Researcher: The target is a VRR-NUC domain-containing protein from Acetobacteraceae: MMMRRHRPIQQRESALHTHIWEALQTLLPSDCLAWSVENNNLGPIRGKSHVARGCIAGVPDLHILYRGRLLLIELKIPTGRLTPKQQEFLANARHCGAPTAVCRSLEDVVAFLKEQGVRLKGAL

The starting binder is a nanobody, numbered sequentially rather than by an antibody scheme: EVQLVESGGGVVQPGGSLRLSCVASRILSDDYIMAWYRQTPGNQRDWLATIISSGRTYYADSVKGRFTVSRDNAKNTVYLQMNSLRPEDTALYYCRDEVNNYWGQGTLVTVSS

Modelled complex:
């Protein structure tokens, strides 16, 4: 078995995100509409312009609209920590009635979606 | 991993008060999001209140003004103070670590005359 080299946190989370997104293309039923949100570090000048237009720090990586409910998924590698803005967003989303989860694997995502009543394709 | 143990449930008259505790078996990380839920038979768990590591709190409309979530970080404990209790508050109450997806086993609250 080949040993993997350590990668920066951002690269590992991007790889996790891509893996999960690809799996969801196969697993999601037709009554789910999913998309990703990019909230990259744009630096002080571009970051301020995005905030002025309503871009919000801490928005979760994956959004899934399921029968009128917005399901929000923050993706983290196993050692990843929530930023204060991510914590605040997740708590506010719950307050507004949106289910949220922090997921560290495809298994976590699948468990969350099943908990919300989504009928995934296949036996997962 | 983290185990969560709720306590403080019991039988109380309408209008009464209870304080629930949720004790974590390990020190909560500095990015914690801890929440209270309740469940009646045949229904999904309903979110009630959340406290995050900064101390900021959030409440469902159904309990806002009657319930207060708080914490004692030194004891790894989160509390739910429930005042002005009503029969419809009868439920099994759970705490949840929203970051690591751990649930407690629940503590039963019964509000009846």
């Amino acid at each position: 078995m080949m040993m993997r080299r350590h990668r920066p946190i951002q690269q590992r989370e991007s790889a996790l995100h891509t893996h999960i997104w690809e799996a969801l293309q196969t697993l999601l039923p037709s009554d789910c509409l999913a998309w990703s949100v990019e909230n990259n570090n744009l630096g002080p000048i571009r970051g301020k312009s995005h905030v002025a237009r309503g871009c919000i720090a801490g928005v979760p990586d994956l959004h899934i609209l399921y029968r009128g409910r917005l399901l929000l998924i923050e993706l983290k590698i196993p050692t990843g920590r929530l930023t204060p803005k991510q914590q605040e967003f997740l708590a506010n989303a719950r307050h507004c009635g949106a289910p949220t989860a922090v997921c560290r694997s495809l298994e976590d995502v699948v468990a969350f979606l099943k908990e919300q009543g989504v009928r995934l394709k296949g036996a997962l | 991993e983290v185990q969560l143990v709720e306590s403080g449930g019991g039988v109380v008259q309408p209008g009464g008060s209870l304080r629930l505790s949720c004790v974590a078996s390990r020190i909560l990380s500095d990015d914690y999001i801890m929440a209270w839920y309740r469940q009646t038979p045949g229904n999904q768990r309903d979110w009630l209140a959340t406290i995050i590591s900064s101390g900021r709190t959030y409440y469902a409309d159904s309990v806002k003004g009657r319930f207060t979530v708080s914490r004692d970080n030194a004891k790894n404990t989160v509390y739910l103070q429930m005042n002005s209790l009503r029969p419809e508050d009868t439920a099994l109450y759970y705490c949840r670590d929203e970051v690591n997806n751990y649930w407690g086993q629940g503590t039963l609250v019964t509000v009846s005359s």

Where do they meet?

Modeller: On the target's helical stretch from Gln87 to His95, with loop residues Arg81 and Leu82 and a strand around Val102. All structures and binding outcomes here are computed, not measured. Each round alters the incumbent, the best design so far. Swapped residues are always the binder's, and their contact partners the target's.

Researcher: Consider asparagine in place of Arg56, in CDR2, which forms a salt bridge with the target's Glu88. Does it raise, lower or preserve predicted binding?

Modeller: Preserves it, roughly. Asn56 only grazes Glu88, and the binder's Asp31 loses its bridge to the target's Arg81, so neither charge pair seems essential.

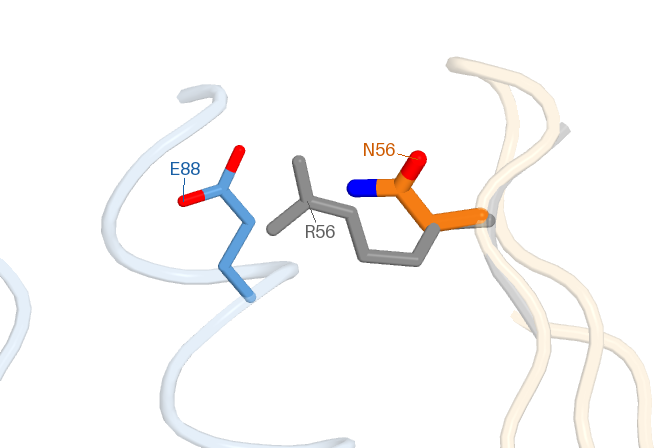
Asparagine in place of Arg56 near Glu88, with the old side chain gray, the new one orange and target residues blue. Each close-up shows one of several predicted models, with close polar atoms joined by dashes; the description keeps to bonds found in a majority of the models.

Researcher: Next come asparagine in place of Ile52, arginine in place of Tyr59, and aspartate in place of Asn101 in CDR3. The originals respectively lean on Glu88, hydrogen-bond through the backbone to His95, and bond to Val102's backbone. Is this a stronger binder?

Modeller: No, it's predicted to be far weaker, with no reliable placement on the target. Losing isoleucine's nonpolar bulk may matter, but the swaps can't be separated.

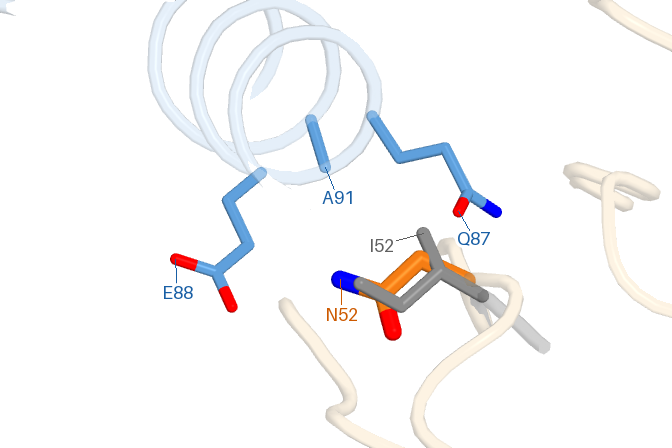
Asparagine in place of Ile52, overlaid on the earlier pose, near the target's Gln87, Glu88 and Ala91.

Researcher: Take isoleucine in place of Asp30, CDR1's other charge partner for Arg81, and glutamate in place of Ile52, against Glu88. True or false: this binds less tightly than the incumbent.

Modeller: True, far less in the prediction, and the docking is uncertain. An acid beside Glu88 could be repelled, while Ile30 cannot pair with arginine.

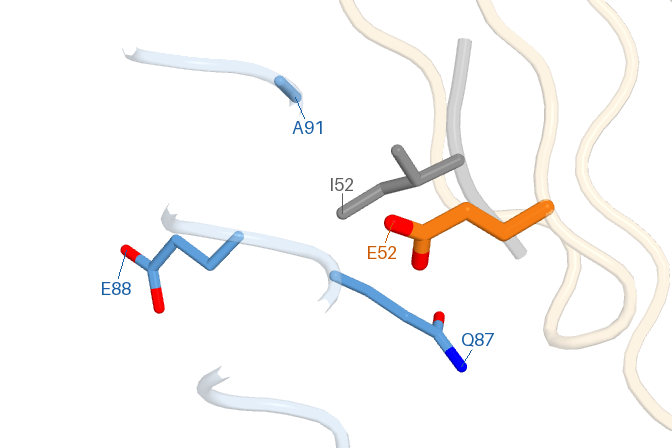
Glutamate in place of Ile52, near the target's Gln87, Glu88 and Ala91.

Researcher: Consider histidine in place of Ile33, which rests on Leu82, Gln87 and Leu90, and isoleucine in place of Tyr58, which covers Ala91, Asn92 and His95. What happens to binding?

Modeller: It's predicted to fall. His33 touches Leu90 and Ala91 instead, and Ile58 misses Asn92. A polar ring may suit the leucines poorly, or isoleucine may cover too little helix.

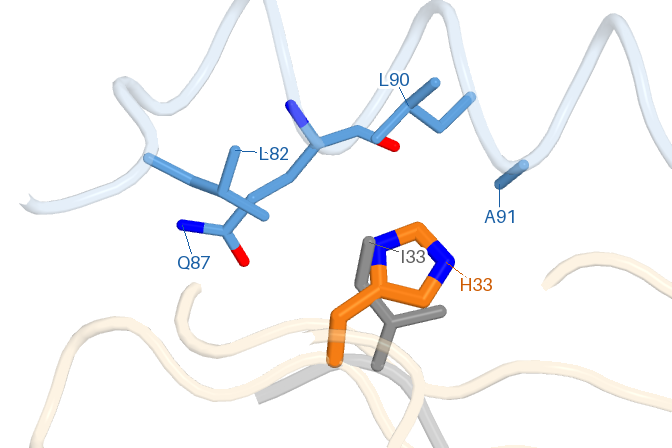
Histidine in place of Ile33, with the target's Leu82, Gln87, Leu90 and Ala91.

Researcher: Asp31 nestles against Arg81 and Leu82, bridges to that arginine, and hydrogen-bonds to Leu82's backbone and, through its own backbone, to Gln87. Is histidine in place of Asp31 stronger?

Modeller: No, much weaker in the model, with no trustworthy pose. A bulkier, mostly neutral ring probably can't reproduce the small acid's fit against the target's loop.

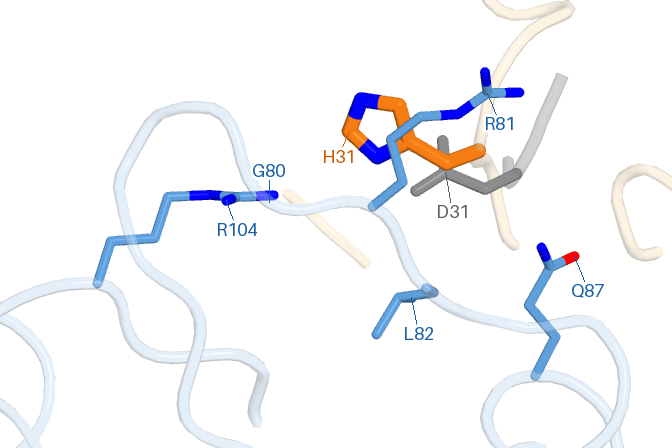
Histidine in place of Asp31, near the target's Arg81, Leu82 and Gln87.

Researcher: Arg96, in CDR3, sits close to the target's Arg94. True or false: glutamate in place of Arg96 binds less tightly.

Modeller: False; it's predicted to bind more tightly and becomes the incumbent. Glu96 bridges to Arg94, and the binder's Glu98 now touches Arg94 and hydrogen-bonds to the target's Thr100. Turning repulsion into attraction likely outweighs CDR1's loss of Asp31's salt bridge and its backbone bonds from positions 31 and 32 to Gln87.

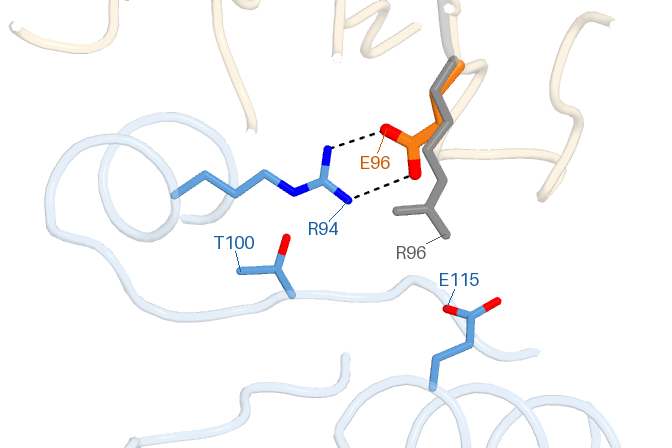
Glutamate in place of Arg96, with the target's Arg94, Thr100 and Glu115.

Researcher: Consider tryptophan in place of Tyr58, over Ala91, Asn92 and His95, and arginine in place of Tyr59, which now only brushes His95. Does binding rise, fall or hold?

Modeller: It's predicted to rise, and both swaps carry forward. Trp58 keeps those contacts, reaches Glu88 and hydrogen-bonds to Asn92. Arg59's backbone bonds to His95, and Asp31 regains its bridge. The broader ring plausibly covers the helix better, though neither swap appears alone.

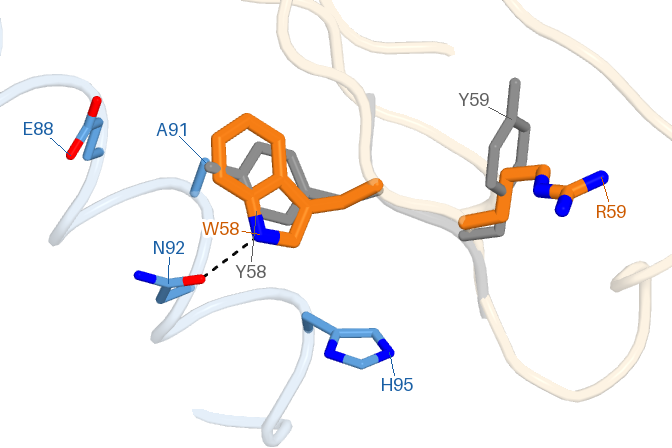
Tryptophan in place of Tyr58 and arginine in place of Tyr59, along the target's Glu88, Ala91, Asn92 and His95.

Researcher: What about glycine in place of Asp30 and leucine in place of Asp31? Both acids pair with Arg81; the first also bonds to Gln87, the second to Leu82's backbone. Stronger?

Modeller: No, predicted binding is weaker. The binder shifts, neither new residue keeps a stable contact, and its Tyr32 settles against Leu82 and Gln87. CDR1 seems to lose its polar anchor.

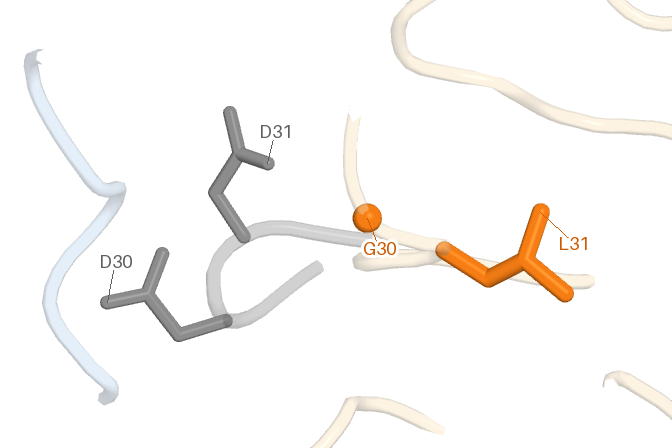
Glycine in place of Asp30 and leucine in place of Asp31, with the old binder overlaid on the new pose and no target residue near enough to draw.

Researcher: Take phenylalanine in place of Ile33, on Gln87 and Leu90; valine in place of Ile52, on Gln87 and Glu88; and glycine in place of Arg56, paired with Glu88. True or false: binding weakens.

Modeller: True, sharply, in a prediction that settles on no clear pose. Phenylalanine may crowd the helix while the smaller residues leave gaps.

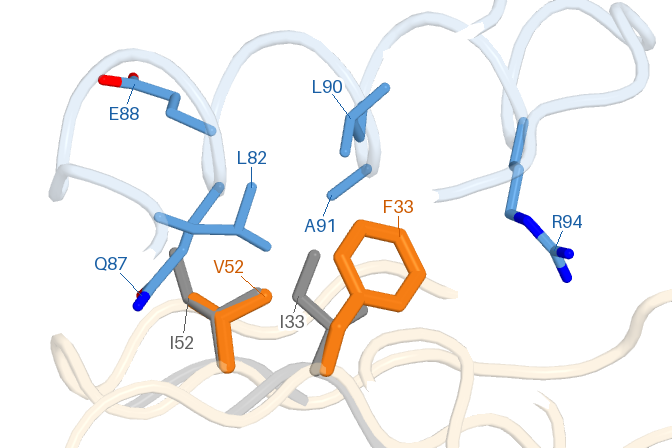
Phenylalanine in place of Ile33 and valine in place of Ile52, near the target's Gln87, Glu88 and Leu90.

Researcher: Consider leucine in place of Ile52, arginine in place of Ser53 and leucine in place of Val99. Ile52 contacts Gln87 and Glu88, Ser53 hydrogen-bonds to Gln87, and Val99 touches Leu82 and bonds through its backbone to Arg104. Which way does binding go?

Modeller: Far down, as modelled, with no dependable docking. Arginine may not fit serine's space, though either leucine could also spoil the packing.

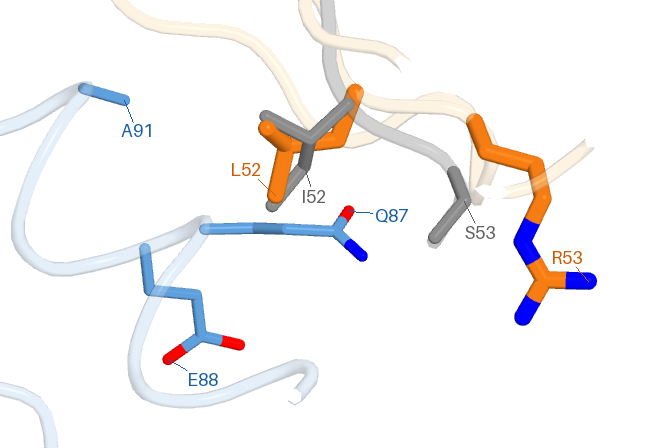
Leucine in place of Ile52 and arginine in place of Ser53, near the target's Gln87, Glu88 and Ala91.

Researcher: Now glycine in place of Asp31, which holds Arg81 and Leu82, and asparagine in place of Arg59, whose backbone bonds to His95. Is that stronger?

Modeller: No, it's expected to be weaker. Asn59 keeps the backbone bond, but Gly31 only skims Leu82 and Gln87, and Asp30 loses its bridge. That points toward the missing aspartate.

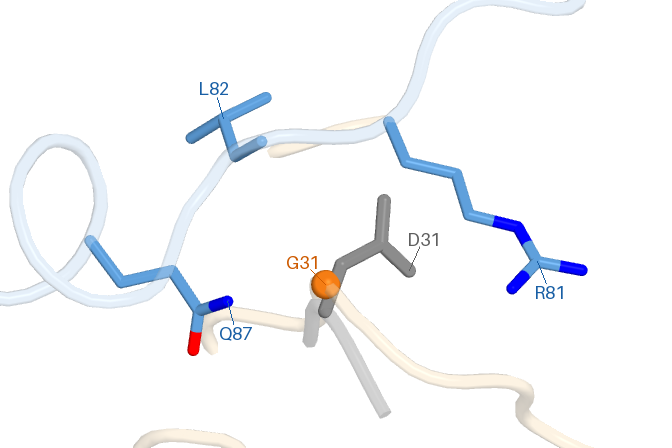
Glycine in place of Asp31, with the target's Arg81, Leu82 and Gln87.

Researcher: Take glutamate in place of Asp31, at Arg81 and Leu82; serine in place of Arg59, at His95; and arginine in place of Glu96, paired with Arg94. True or false: this binds less tightly.

Modeller: True, much less, by prediction. Glu31 keeps the Leu82 bond but bridges to the target's Arg104 instead, and Ser59 hardly reaches His95. Arg96 again faces Arg94, a likely contributor given the earlier gain from removing that repulsion.

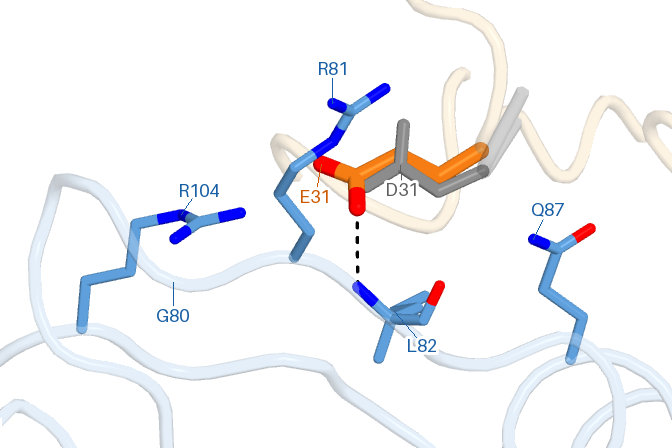
Glutamate in place of Asp31, with the target's Arg81, Leu82 and Arg104.

Researcher: Consider glutamate in place of Ser29, which grazes Arg81, and threonine in place of Glu98, which bridges to Arg94 and bonds to Thr100. What's the effect?

Modeller: Lower predicted binding. Glu29 finds no lasting partner, and Thr98 still touches Arg94 but makes neither polar link. The second acid at Arg94 is probably missed.

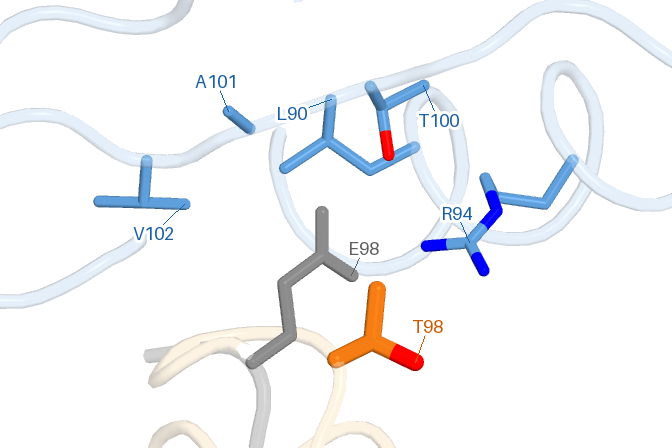
Threonine in place of Glu98, near the target's Arg94, Thr100 and Val102.

Researcher: Is alanine in place of Asp31, that partner of Arg81 and Leu82, stronger?

Modeller: No, far weaker in the prediction. Ala31 has no persistent contact, and the binder's Trp58 and Arg59 both release His95. This lone swap suggests the aspartate steadies the wider interface. The contacts don't explain why the glycine and leucine combinations suffer less.

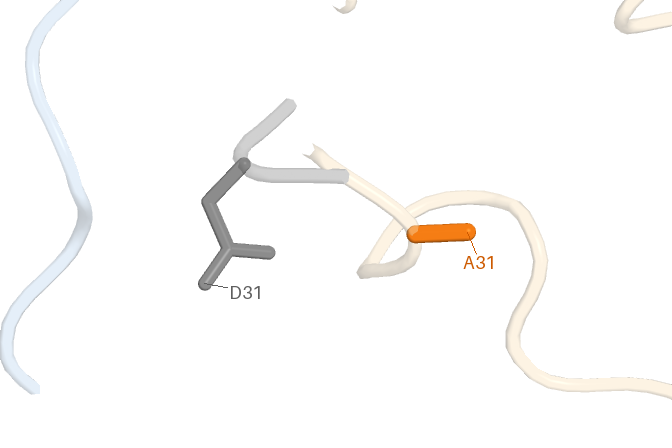
Alanine in place of Asp31, with the old binder overlaid on the new pose and no target residue near enough to draw.

Researcher: Asp30 bridges to Arg81 and bonds through its backbone to Gln87. True or false: serine in place of Asp30 binds less tightly.

Modeller: False; predicted binding is roughly equal, and the incumbent stays. Ser30 hydrogen-bonds to Arg81, so a small polar group apparently suffices.

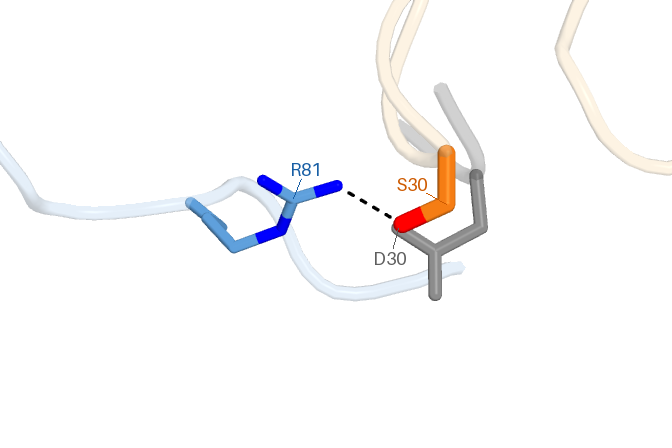
Serine in place of Asp30, beside the target's Arg81.

Researcher: Consider lysine in place of Arg56, at Glu88; lysine in place of Glu98, at Arg94 and Thr100; and phenylalanine in place of Val99, at Leu82 and Arg104. How does binding respond?

Modeller: It's predicted to drop steeply, leaving the pose uncertain. Lys98 would bring positive charge back toward Arg94, and Phe99 may be too bulky.

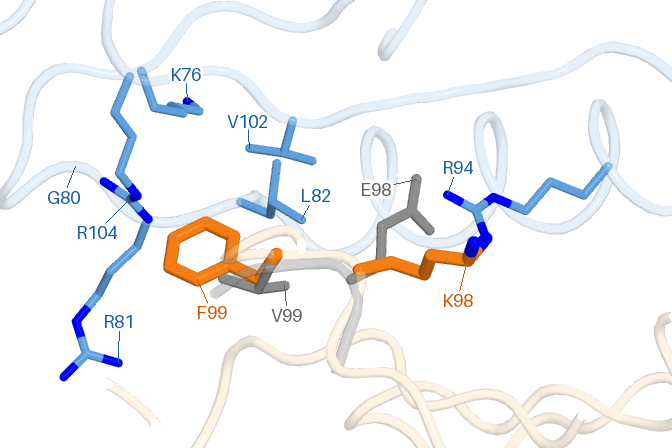
Lysine in place of Glu98 and phenylalanine in place of Val99, near the target's Leu82, Arg94 and Arg104.

Researcher: Next are glycine in place of Ser29, which brushes Arg81; valine in place of Ile33, on Gln87 and Leu90; and threonine in place of Val99, at Leu82 and Arg104. Stronger?

Modeller: Yes, predicted stronger, and all three join the incumbent. Gly29 makes no regular contact, Val33 keeps Gln87, and Thr99 keeps valine's contacts. The binder's Tyr37 now packs against Arg94, and its Thr50 against Ala91. Less bulk may let the helix sit closer, but no single swap earns the credit.

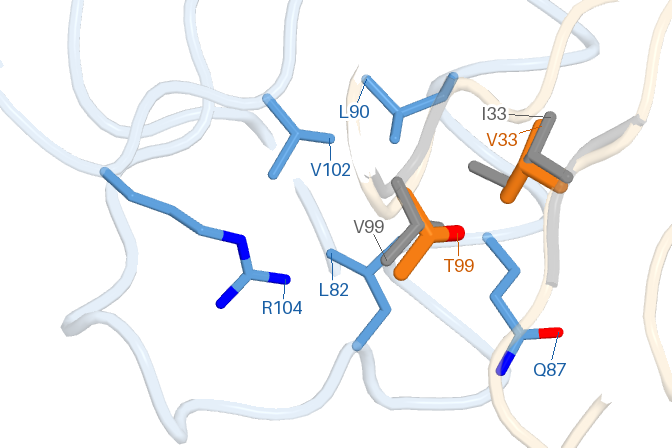
Valine in place of Ile33 and threonine in place of Val99, with the target's Leu82, Gln87 and Arg104.

Researcher: Take glycine in place of Asp30, at Arg81 and Gln87; phenylalanine in place of Tyr32, which skims Gln87; and asparagine in place of Ser53, hydrogen-bonded to Gln87. True or false: binding weakens.

Modeller: True, as predicted. Gly30 and Phe32 scarcely touch the target, and Asn53 keeps only the backbone bond. The lost polar links are the likely cost.

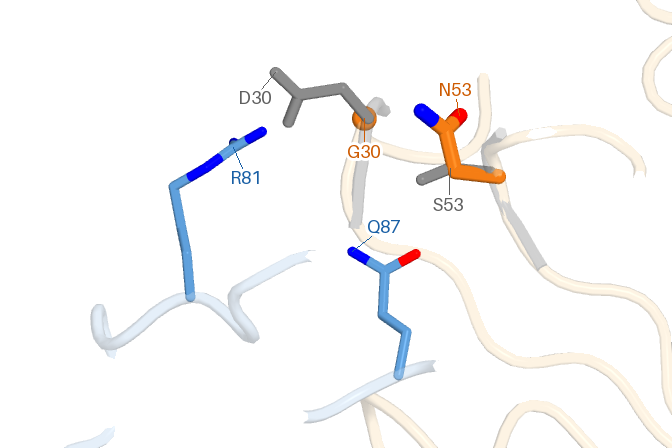
Glycine in place of Asp30 and asparagine in place of Ser53, with the target's Arg81 and Gln87.

Researcher: Which design comes out best overall?

Modeller: The one carrying Gly29, Val33, Trp58, Arg59, Glu96 and Thr99. Its interface is confidently modelled, and it's predicted to bind far better than the start: EVQLVESGGGVVQPGGSLRLSCVASRILGDDYVMAWYRQTPGNQRDWLATIISSGRTWRADSVKGRFTVSRDNAKNTVYLQMNSLRPEDTALYYCEDETNNYWGQGTLVTVSS

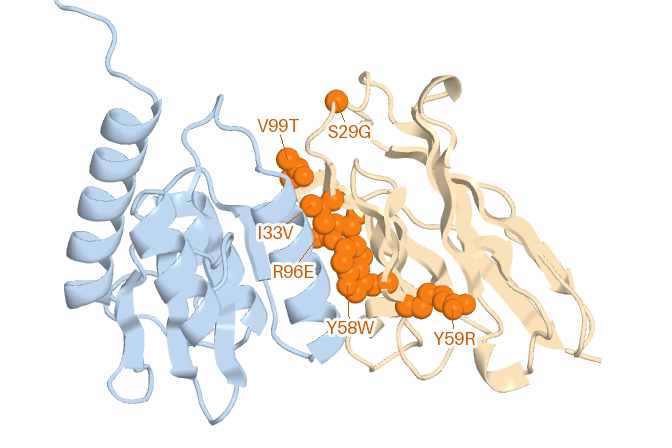
The final complex, target pale blue and binder pale orange, with side chains that differ from the start as orange spheres.

Researcher: What does this target want from a binder?

Modeller: The predictions favor acids at binder positions 96 and 98, facing the target's Arg94, with framework Tyr37 and Trp47 alongside. They favor Asp31 against the Arg81–Leu82 loop, and aspartate or serine at 30. Along the helix they favor a broad aromatic at 58 and a small hydrogen-bonding serine at 53, with compact branched residues at 33 and 99. Ile52 looks worth keeping, though it only ever changes alongside other residues, while Arg56 seems negotiable. They argue against positive charge near Arg94, replacing Asp31 and, more tentatively, added bulk at 33, 53 or 99.